The target is a YkgJ family cysteine cluster protein from a Candidatus Bathyarchaeota archaeon. The sequence shown may be just one domain of it: MGSFTLTGFKFFYPENIKWTCKRCSNCCRDMEVRSRHILLLPGEASRIAKISNMPKNKFSRKSEEGLYRYEILKVEGNCLFLMGHRCSIYDHRPLVCQFYPFTLESNGEALIISLGDPDCPGIGSGPKLMGGYFKVLASAALRFLRD

The site includes a helical stretch from G131 to R143, a strand from F4 to L6 with the adjoining T7, the helical residue Q98, and loops bearing W19, R23, Y90, R93 and P127 to M130.

We start from a helical minibinder of 67 residues: VDEEKLSRREAELYDRFLEWLDDNFPPQDFGVLTDEDFEEMFREYRRSSRREVYRYVRRRIERRKAQ

Predicted structure:
């Protein structure tokens, strides 16, 4: 595993992973082998409510998993915001969607970026992801965690 | 701590640079970049206007995607 420190937080990330987005929309839907759960931090739910002009209960339900407080609703296994093969809130994608296919978790001492969906079609394709890629994701996460 | 050879001022500026990248480009665009690319982009960030840096980063990303 690689590591870096950003704003006083230690991160670990997987090395030697090739990945590119195939734009398959699997990050927005349930698959045969797993259900997709798009979790939202309170600030994310508020932001989405504002940009979509919808109250939180119209696009999410309460869900308490770690720091997350909401989960986006699904229609027939698809994220409510999936329209065709495109996310209608793409410019405001939740952190868990920005990280996909990776996940971020805390072990109490460090933050661990790991491959959460090894079945993403983009895994094994494209360039090897370098530390800078994960640093940008980590920066995005810290902006929410510091608040 | 080992990005840790940056001075405190440089580390703070690097954090702002990463935030700026996140604000201006989708994260998937960074998958094609090498760590050397990030070093060069940070160097440009320190010496140029935000408009100039945006064009530099965008051109770098497009060049890498064409390879």
């Amino acid at each position: 595993m690689g590591s870096f420190t950003l704003t006083g937080f230690k991160f670990f990330y997987p090395e030697n992973i090739k990945w590119t987005c195939k734009r398959c929309s699997n990050c927005c839907r349930d698959m045969e082998v797993r259900s997709r759960h798009i979790l939202l931090l309170p600030g994310e739910a508020s932001r989405i409510a504002k940009i979509s002009n919808m109250p939180k209960n119209k696009f999410s339900r309460k869900s308490e998993e770690g720091l997350y407080r909401y989960e986006i609703l699904k229609v027939e296994g698809n994220c409510l915001f999936l329209m065709g093969h495109r996310c209608s809130i793409y410019d405001h994608r939740p952190l868990v969607c920005q990280f996909y296919p990776f996940t971020l978790e805390s072990n109490g001492e460090a933050l661990i970026i790991s491959l959460g969906d090894p079945d993403c079609p983009g895994i094994g394709s494209g360039p090897k992801l370098m530390g800078g890629y994960f640093k940008v994701l980590a920066s995005a996460a810290l902006r929410f965690l510091r608040d | 701590v080992d990005e840790e050879k940056l001075s405190r001022r440089e580390a703070e500026l690097y954090d702002r640079f990463l935030e700026w990248l996140d604000d201006n480009f989708p994260p998937q665009d960074f998958g094609v970049l090498t760590d050397e690319d990030f070093e060069e982009m940070f160097r440009e960030y320190r010496r140029s206007s935000r408009r100039e840096v945006y064009r530099y980063v965008r051109r770098r990303i497009e060049r890498r995607k064409a390879q």

All structures and outcomes here are model predictions, with no experimental test behind them. Each mutant makes one change to the binder and is compared with the current lead, the best design so far.

For the mutant E19Y, predicted binding is greatly weakened relative to the starting design. Binder E19, in the first helix, lies against target R143, hydrogen bonds to it through the backbone, and forms a salt bridge with target R146. Tyrosine brings a bulky, neutral ring to this positive patch. The mutant cannot be placed on the target with confidence, so the cause is uncertain, and E19 stays.

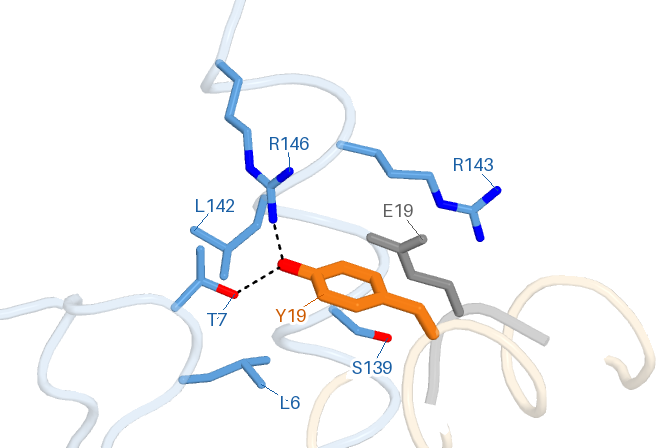
E19Y near target S139, R143 and R146, with the old side chain in gray, the new one in orange and target residues in blue. In every panel, a dashed line is a polar contact in that particular model; the text counts only contacts that most of the models share.

Should E3M be made, recognition of the target is expected to deteriorate. Binder E3, in the N-terminal loop, only grazes target T5, whereas methionine reaches target L6. Elsewhere, however, binder Y14 leaves target K135, D22 leaves target A140, and D35 loses its hydrogen bond to the backbone of target G131. These distant losses may outweigh the local gain, and the change is dropped.

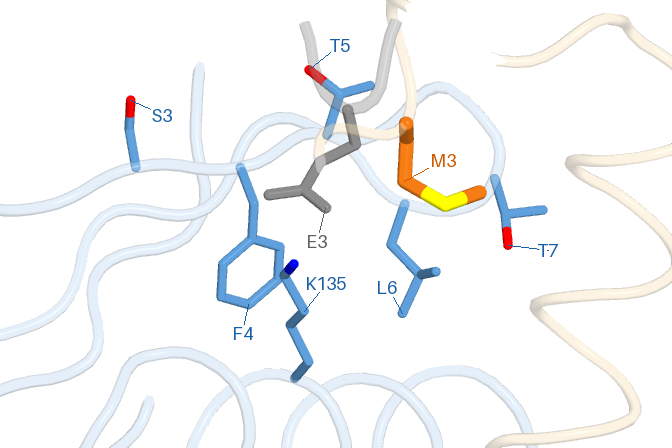
E3M beside target F4, T5, L6 and K135.

Our model estimates that L18Q sharply diminishes binding. Binder L18, in the first helix, nestles among target L6, K135 and S139. No reliable complex emerges with glutamine. A plausible reading is that this spot needs a sizeable nonpolar group, since an amide gives up favorable interactions with water when it is buried. We keep leucine.

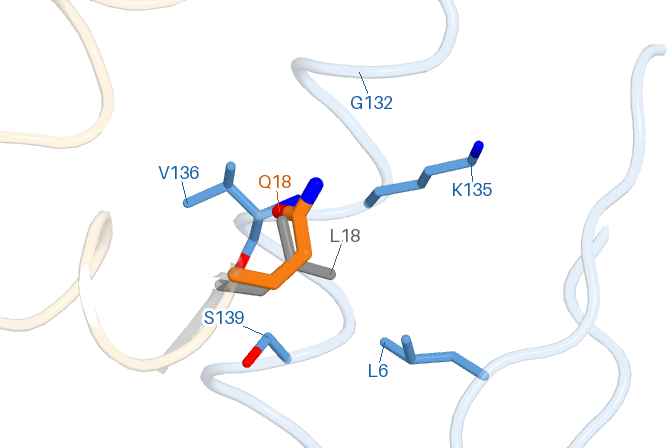
L18Q among target L6, K135, V136 and S139.

With Q28E, the prediction is improved binding. Binder Q28, in the second helix, rests against target W19 and hydrogen bonds to target R93. Glutamate has nearly the same shape and keeps the W19 contact, while forming a salt bridge with R93 and a hydrogen bond to target Y90. Matching a carboxylate to these partners probably helps, even though binder Y14 slips off target K135. This mutant becomes the current lead.

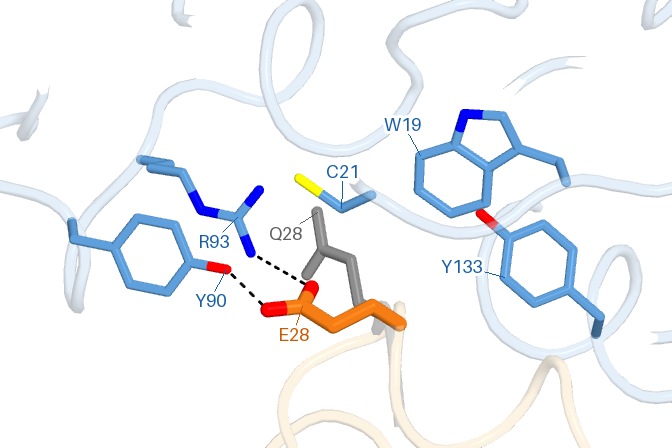
Q28E with target W19, Y90 and R93.

If E19L is introduced, predicted recognition deteriorates severely. Leucine preserves both the contact and the backbone hydrogen bond with target R143, but it cannot form the salt bridge to target R146. Binder D22 also loses touch with target A140, while binder E28 gains a salt bridge to target R23. The missing charge pair is a likely contributor in this design, so the change is not kept.

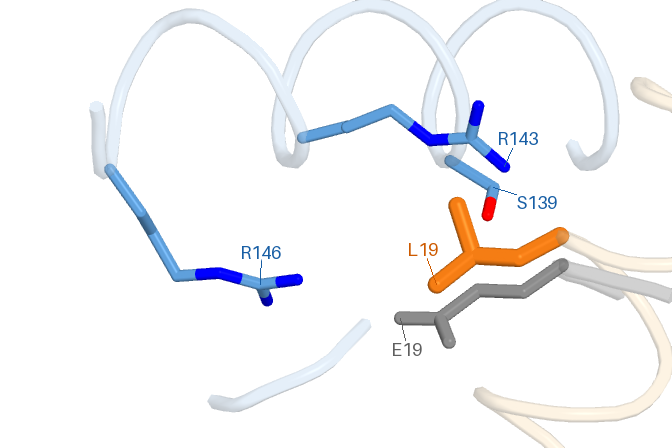
E19L beside target S139, R143 and R146.

The model estimates that V32T greatly reduces binding. Binder V32, in the second helix, lies against target P127. Threonine is almost the same size, with a hydroxyl in place of a methyl, and a proline ring offers that hydroxyl no partner. This may be the difficulty, but the mutant's placement is too uncertain to confirm it. Valine remains.

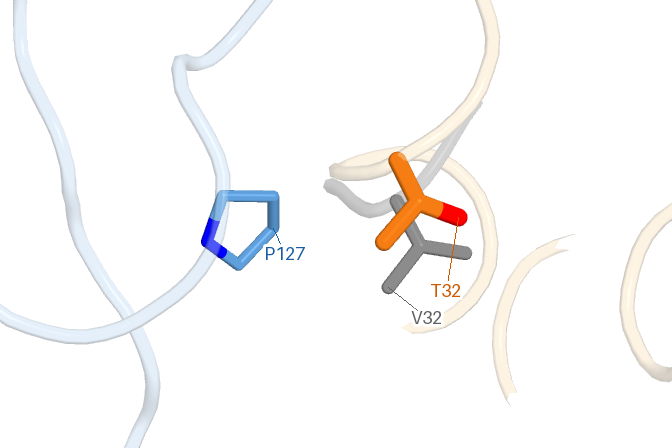
V32T next to target P127.

For D15W, computed binding is weaker than in the current lead. Binder D15, in the first helix, touches target T7, and tryptophan extends that contact to target L6. Meanwhile, binder E19 loses its backbone hydrogen bond to target R143. The large ring may shift how the helix sits, costing more than the added surface returns. We keep aspartate.

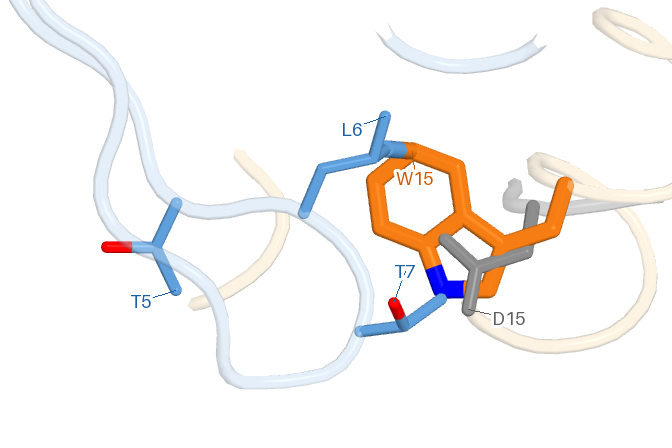
D15W alongside target T5, L6 and T7.

Should F38W be made, recognition is predicted to improve. Binder F38, in the third helix, covers target G132 and V136, and the larger indole also reaches target Y133. Glycine has no side chain, so it plausibly leaves room for a broad, flat ring.

Other contacts rearrange as well. Binder E3 trades target L6 for a salt bridge with K135, and binder D35 meets target M130, while binder F30 leaves target Y133 and binder E4 loses a hydrogen bond to target T5. The current lead now carries Q28E and F38W.

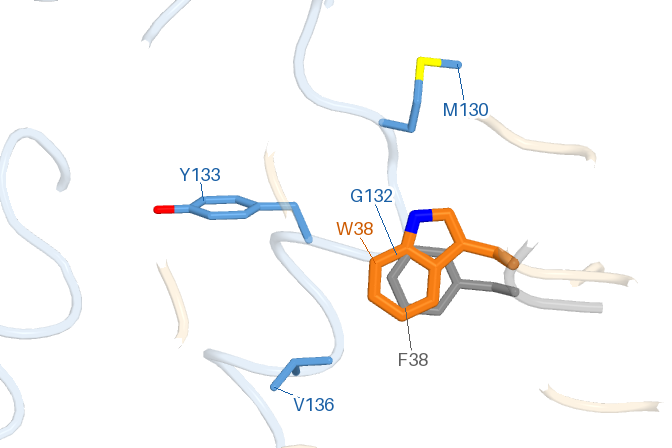
F38W with target M130, G132, Y133 and V136.

Our model estimates that E28W drastically diminishes binding. The change removes the carboxylate that pairs with target R93 and hydrogen bonds to target Y90, and puts a large ring beside target W19. No dependable binding arrangement is found. Crowding and the loss of a polar group suited to R93 are both reasonable explanations, and E28 stays.

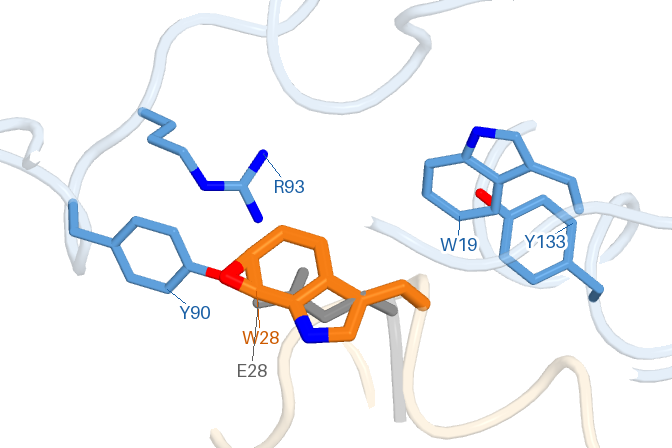
E28W near target W19, Y90, R93 and Y133.

With F30L, predicted binding is essentially unchanged. Binder F30, in the second helix, touches target V136, and leucine does the same. Binder E3 swaps its salt bridge with target K135 for contact with L6, and binder P27 moves from target R93 to Y133. Position 30 seems to need no aromatic ring to cover the valine, but without a gain the current lead keeps phenylalanine.

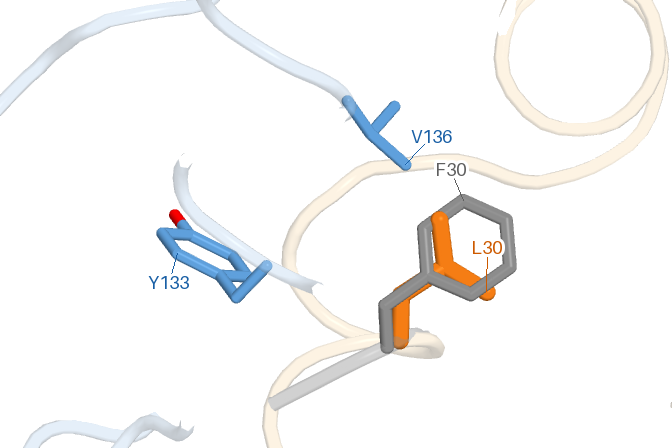
F30L beside target Y133 and V136.

Should E19L be made again, now alongside W38, recognition is expected to deteriorate sharply. Binder E19 still engages target R143 and forms its salt bridge with R146, and this time the leucine mutant has no trustworthy placement at all. The result is consistent with a role for that charge pair in this setting, and glutamate is retained.

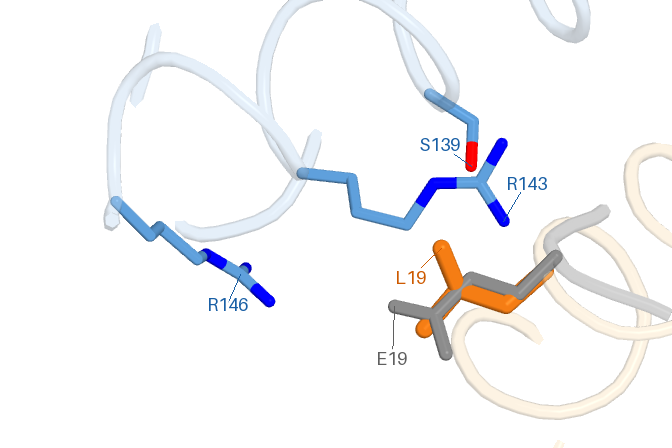
E19L in the W38 design, near target S139, R143 and R146.

The model estimates that D22H boosts binding. Binder D22, in the first helix, touches target A140 and forms a salt bridge with R143. Histidine gives up the salt bridge but hydrogen bonds to target Q98 and R143, and its ring lies against both V136 and A140. A polar ring appears to suit this spot, where nonpolar surface meets hydrogen-bonding groups.

Binder Y14 also gains contact with target L6, and binder L18 with target V136. Binder E19 loses its backbone hydrogen bond to target R143, and binder P27 leaves target R93. D22H joins the current lead.

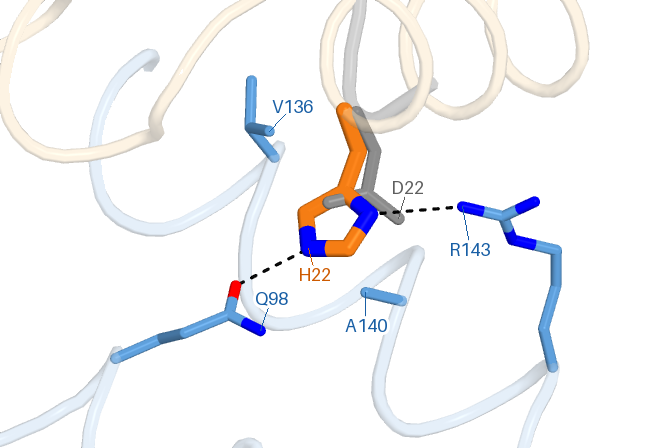
D22H among target Q98, V136, A140 and R143.

For L18A, the computed result is weakened binding. Binder L18 now touches target L6, K135, V136 and S139, and alanine keeps only K135 and V136. Binder Y14 also leaves target L6, and binder V1 loses a backbone hydrogen bond to target K135. Binder D15 picks up interactions with target L6, T7 and K135, apparently without making up the difference. Together with L18Q, this suggests that both size and nonpolar character matter, so leucine stays.

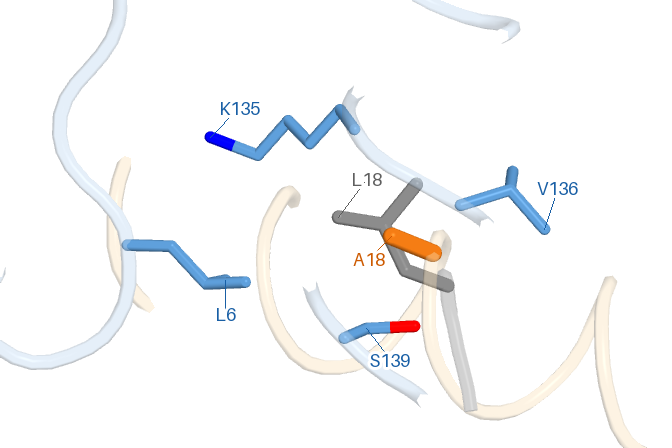
L18A facing target L6, K135, V136 and S139.

If H22E is made, recognition is predicted to deteriorate. Glutamate restores a salt bridge to target R143 and still touches A140, but it loses Q98 and V136. Binder L18 and L21 also come away from target V136, and Y14 from target L6, although binder E19 regains its backbone hydrogen bond. Both acids tried here fare worse than histidine, which suggests that reaching target Q98 and V136 is worth more than the charge pair. H22 is kept.

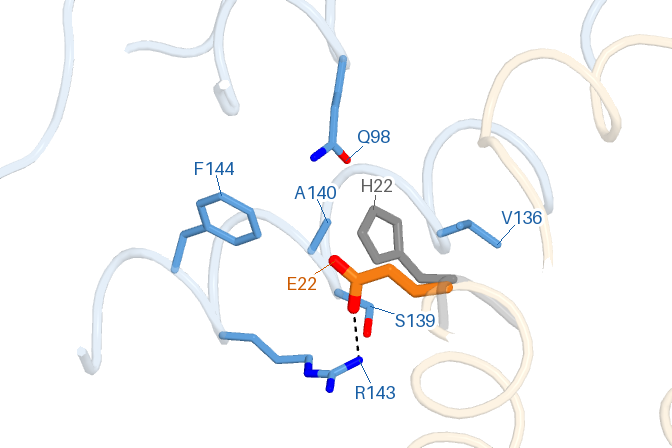
H22E with target Q98, V136, A140 and R143.

Our model estimates that E3L leaves binding much as it was. Leucine gives up the salt bridge to target K135 but still lies against that residue and adds target F4, while binder Y14 loses target L6. The exchange seems roughly even, and E3 remains. The contacts do not clearly explain why leucine is tolerated here when methionine was not in the starting design.

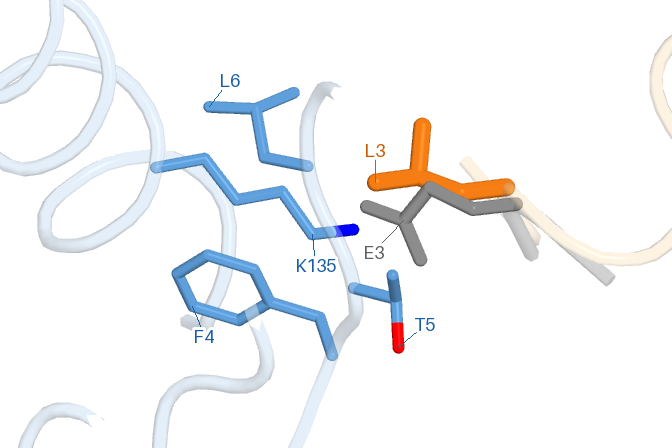
E3L near target F4, T5, L6 and K135.

For the reversion E28Q, predicted binding is about the same as in the current lead. Binder E28 by now forms salt bridges with target R23 and R93 and a hydrogen bond to Y90. Glutamine keeps only the contact with target W19 and a hydrogen bond to R93, so the contacts alone would suggest a loss. The earlier benefit of the charge may depend on the rest of the interface. Glutamate stays.

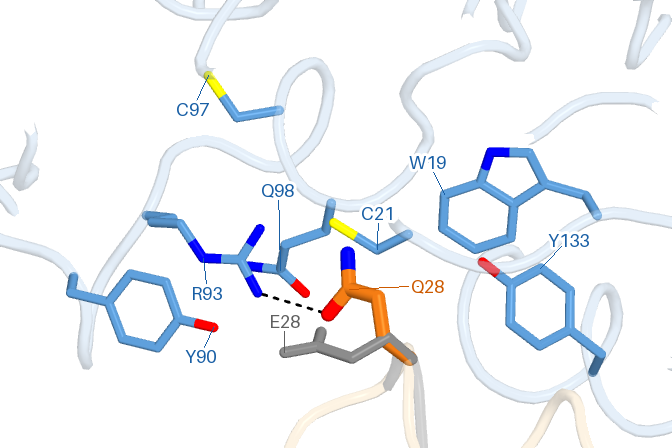
E28Q beside target W19, Y90 and R93.

Should E19V be made, recognition is expected to continue largely unaltered. In the current lead, binder E19 merely rests against target R143, with no salt bridge to R146, and valine makes the same contact. The earlier replacements may have been costly because glutamate was then doing more. Valine was never tried in those designs, however, so its smaller size could also matter. E19 is retained.

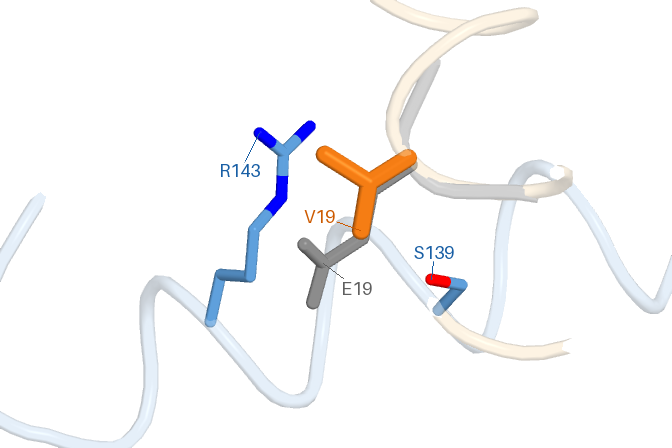
E19V next to target S139 and R143.

The model estimates that H22Y makes little difference to binding. Tyrosine keeps the hydrogen bond to target Q98 and the contacts with V136 and A140. It loses the hydrogen bond to target R143 but reaches F144, while binder E28 separates from target W19. Either polar ring seems able to serve here, and histidine stays.

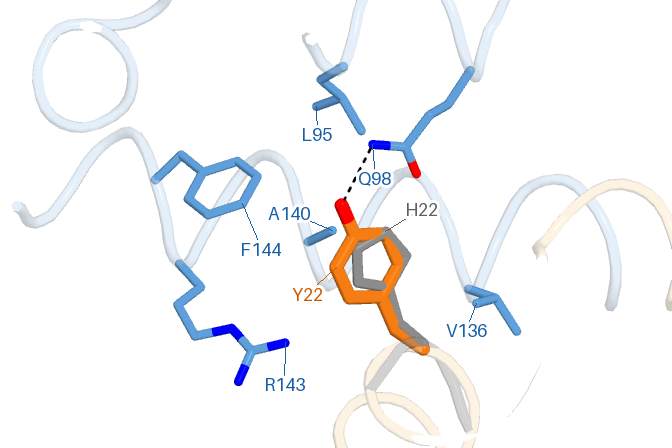
H22Y among target Q98, V136, A140, R143 and F144.

The best design overall carries D22H, Q28E and F38W. Its modelled interface is confident, and it is predicted to bind far better than the starting design: VDEEKLSRREAELYDRFLEWLHDNFPPEDFGVLTDEDWEEMFREYRRSSRREVYRYVRRRIERRKAQ

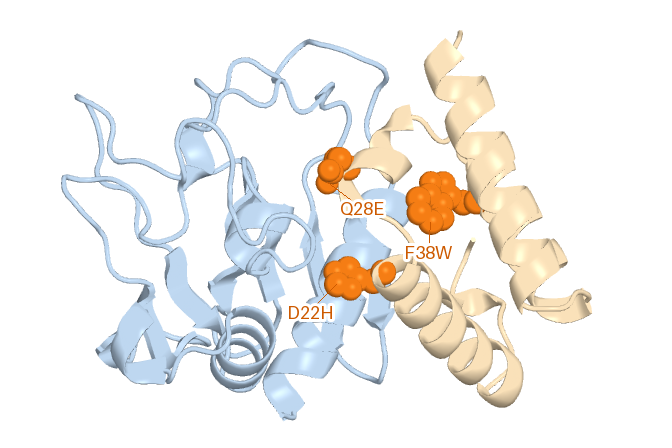
The final complex, with the target in pale blue, the binder in pale orange and the side chains that differ from the start as orange spheres.

For this target, the predictions favor a binder that covers the helix around V136 with nonpolar and aromatic groups. Binder position 18 prefers leucine to a small or polar residue, and position 38 prefers tryptophan over target G132, Y133 and V136. Position 22 does best with a polar ring, histidine or tyrosine, that reaches target Q98 while covering V136 and A140. Position 30 accepts phenylalanine or leucine, and position 32 favors nonpolar valine against target P127.

By target W19 and R93, the predictions favor a slender polar side chain at binder position 28, either glutamate or, in the final setting, glutamine. Glutamate is the safer choice at position 19, especially where it pairs with target R146, and position 3 tolerates glutamate or leucine in the final design. The choices to avoid are tryptophan at 15 or 28, glutamine or alanine at 18, tyrosine or leucine at 19, acids at 22, threonine at 32 and methionine at 3, bearing in mind that each was judged within a particular design.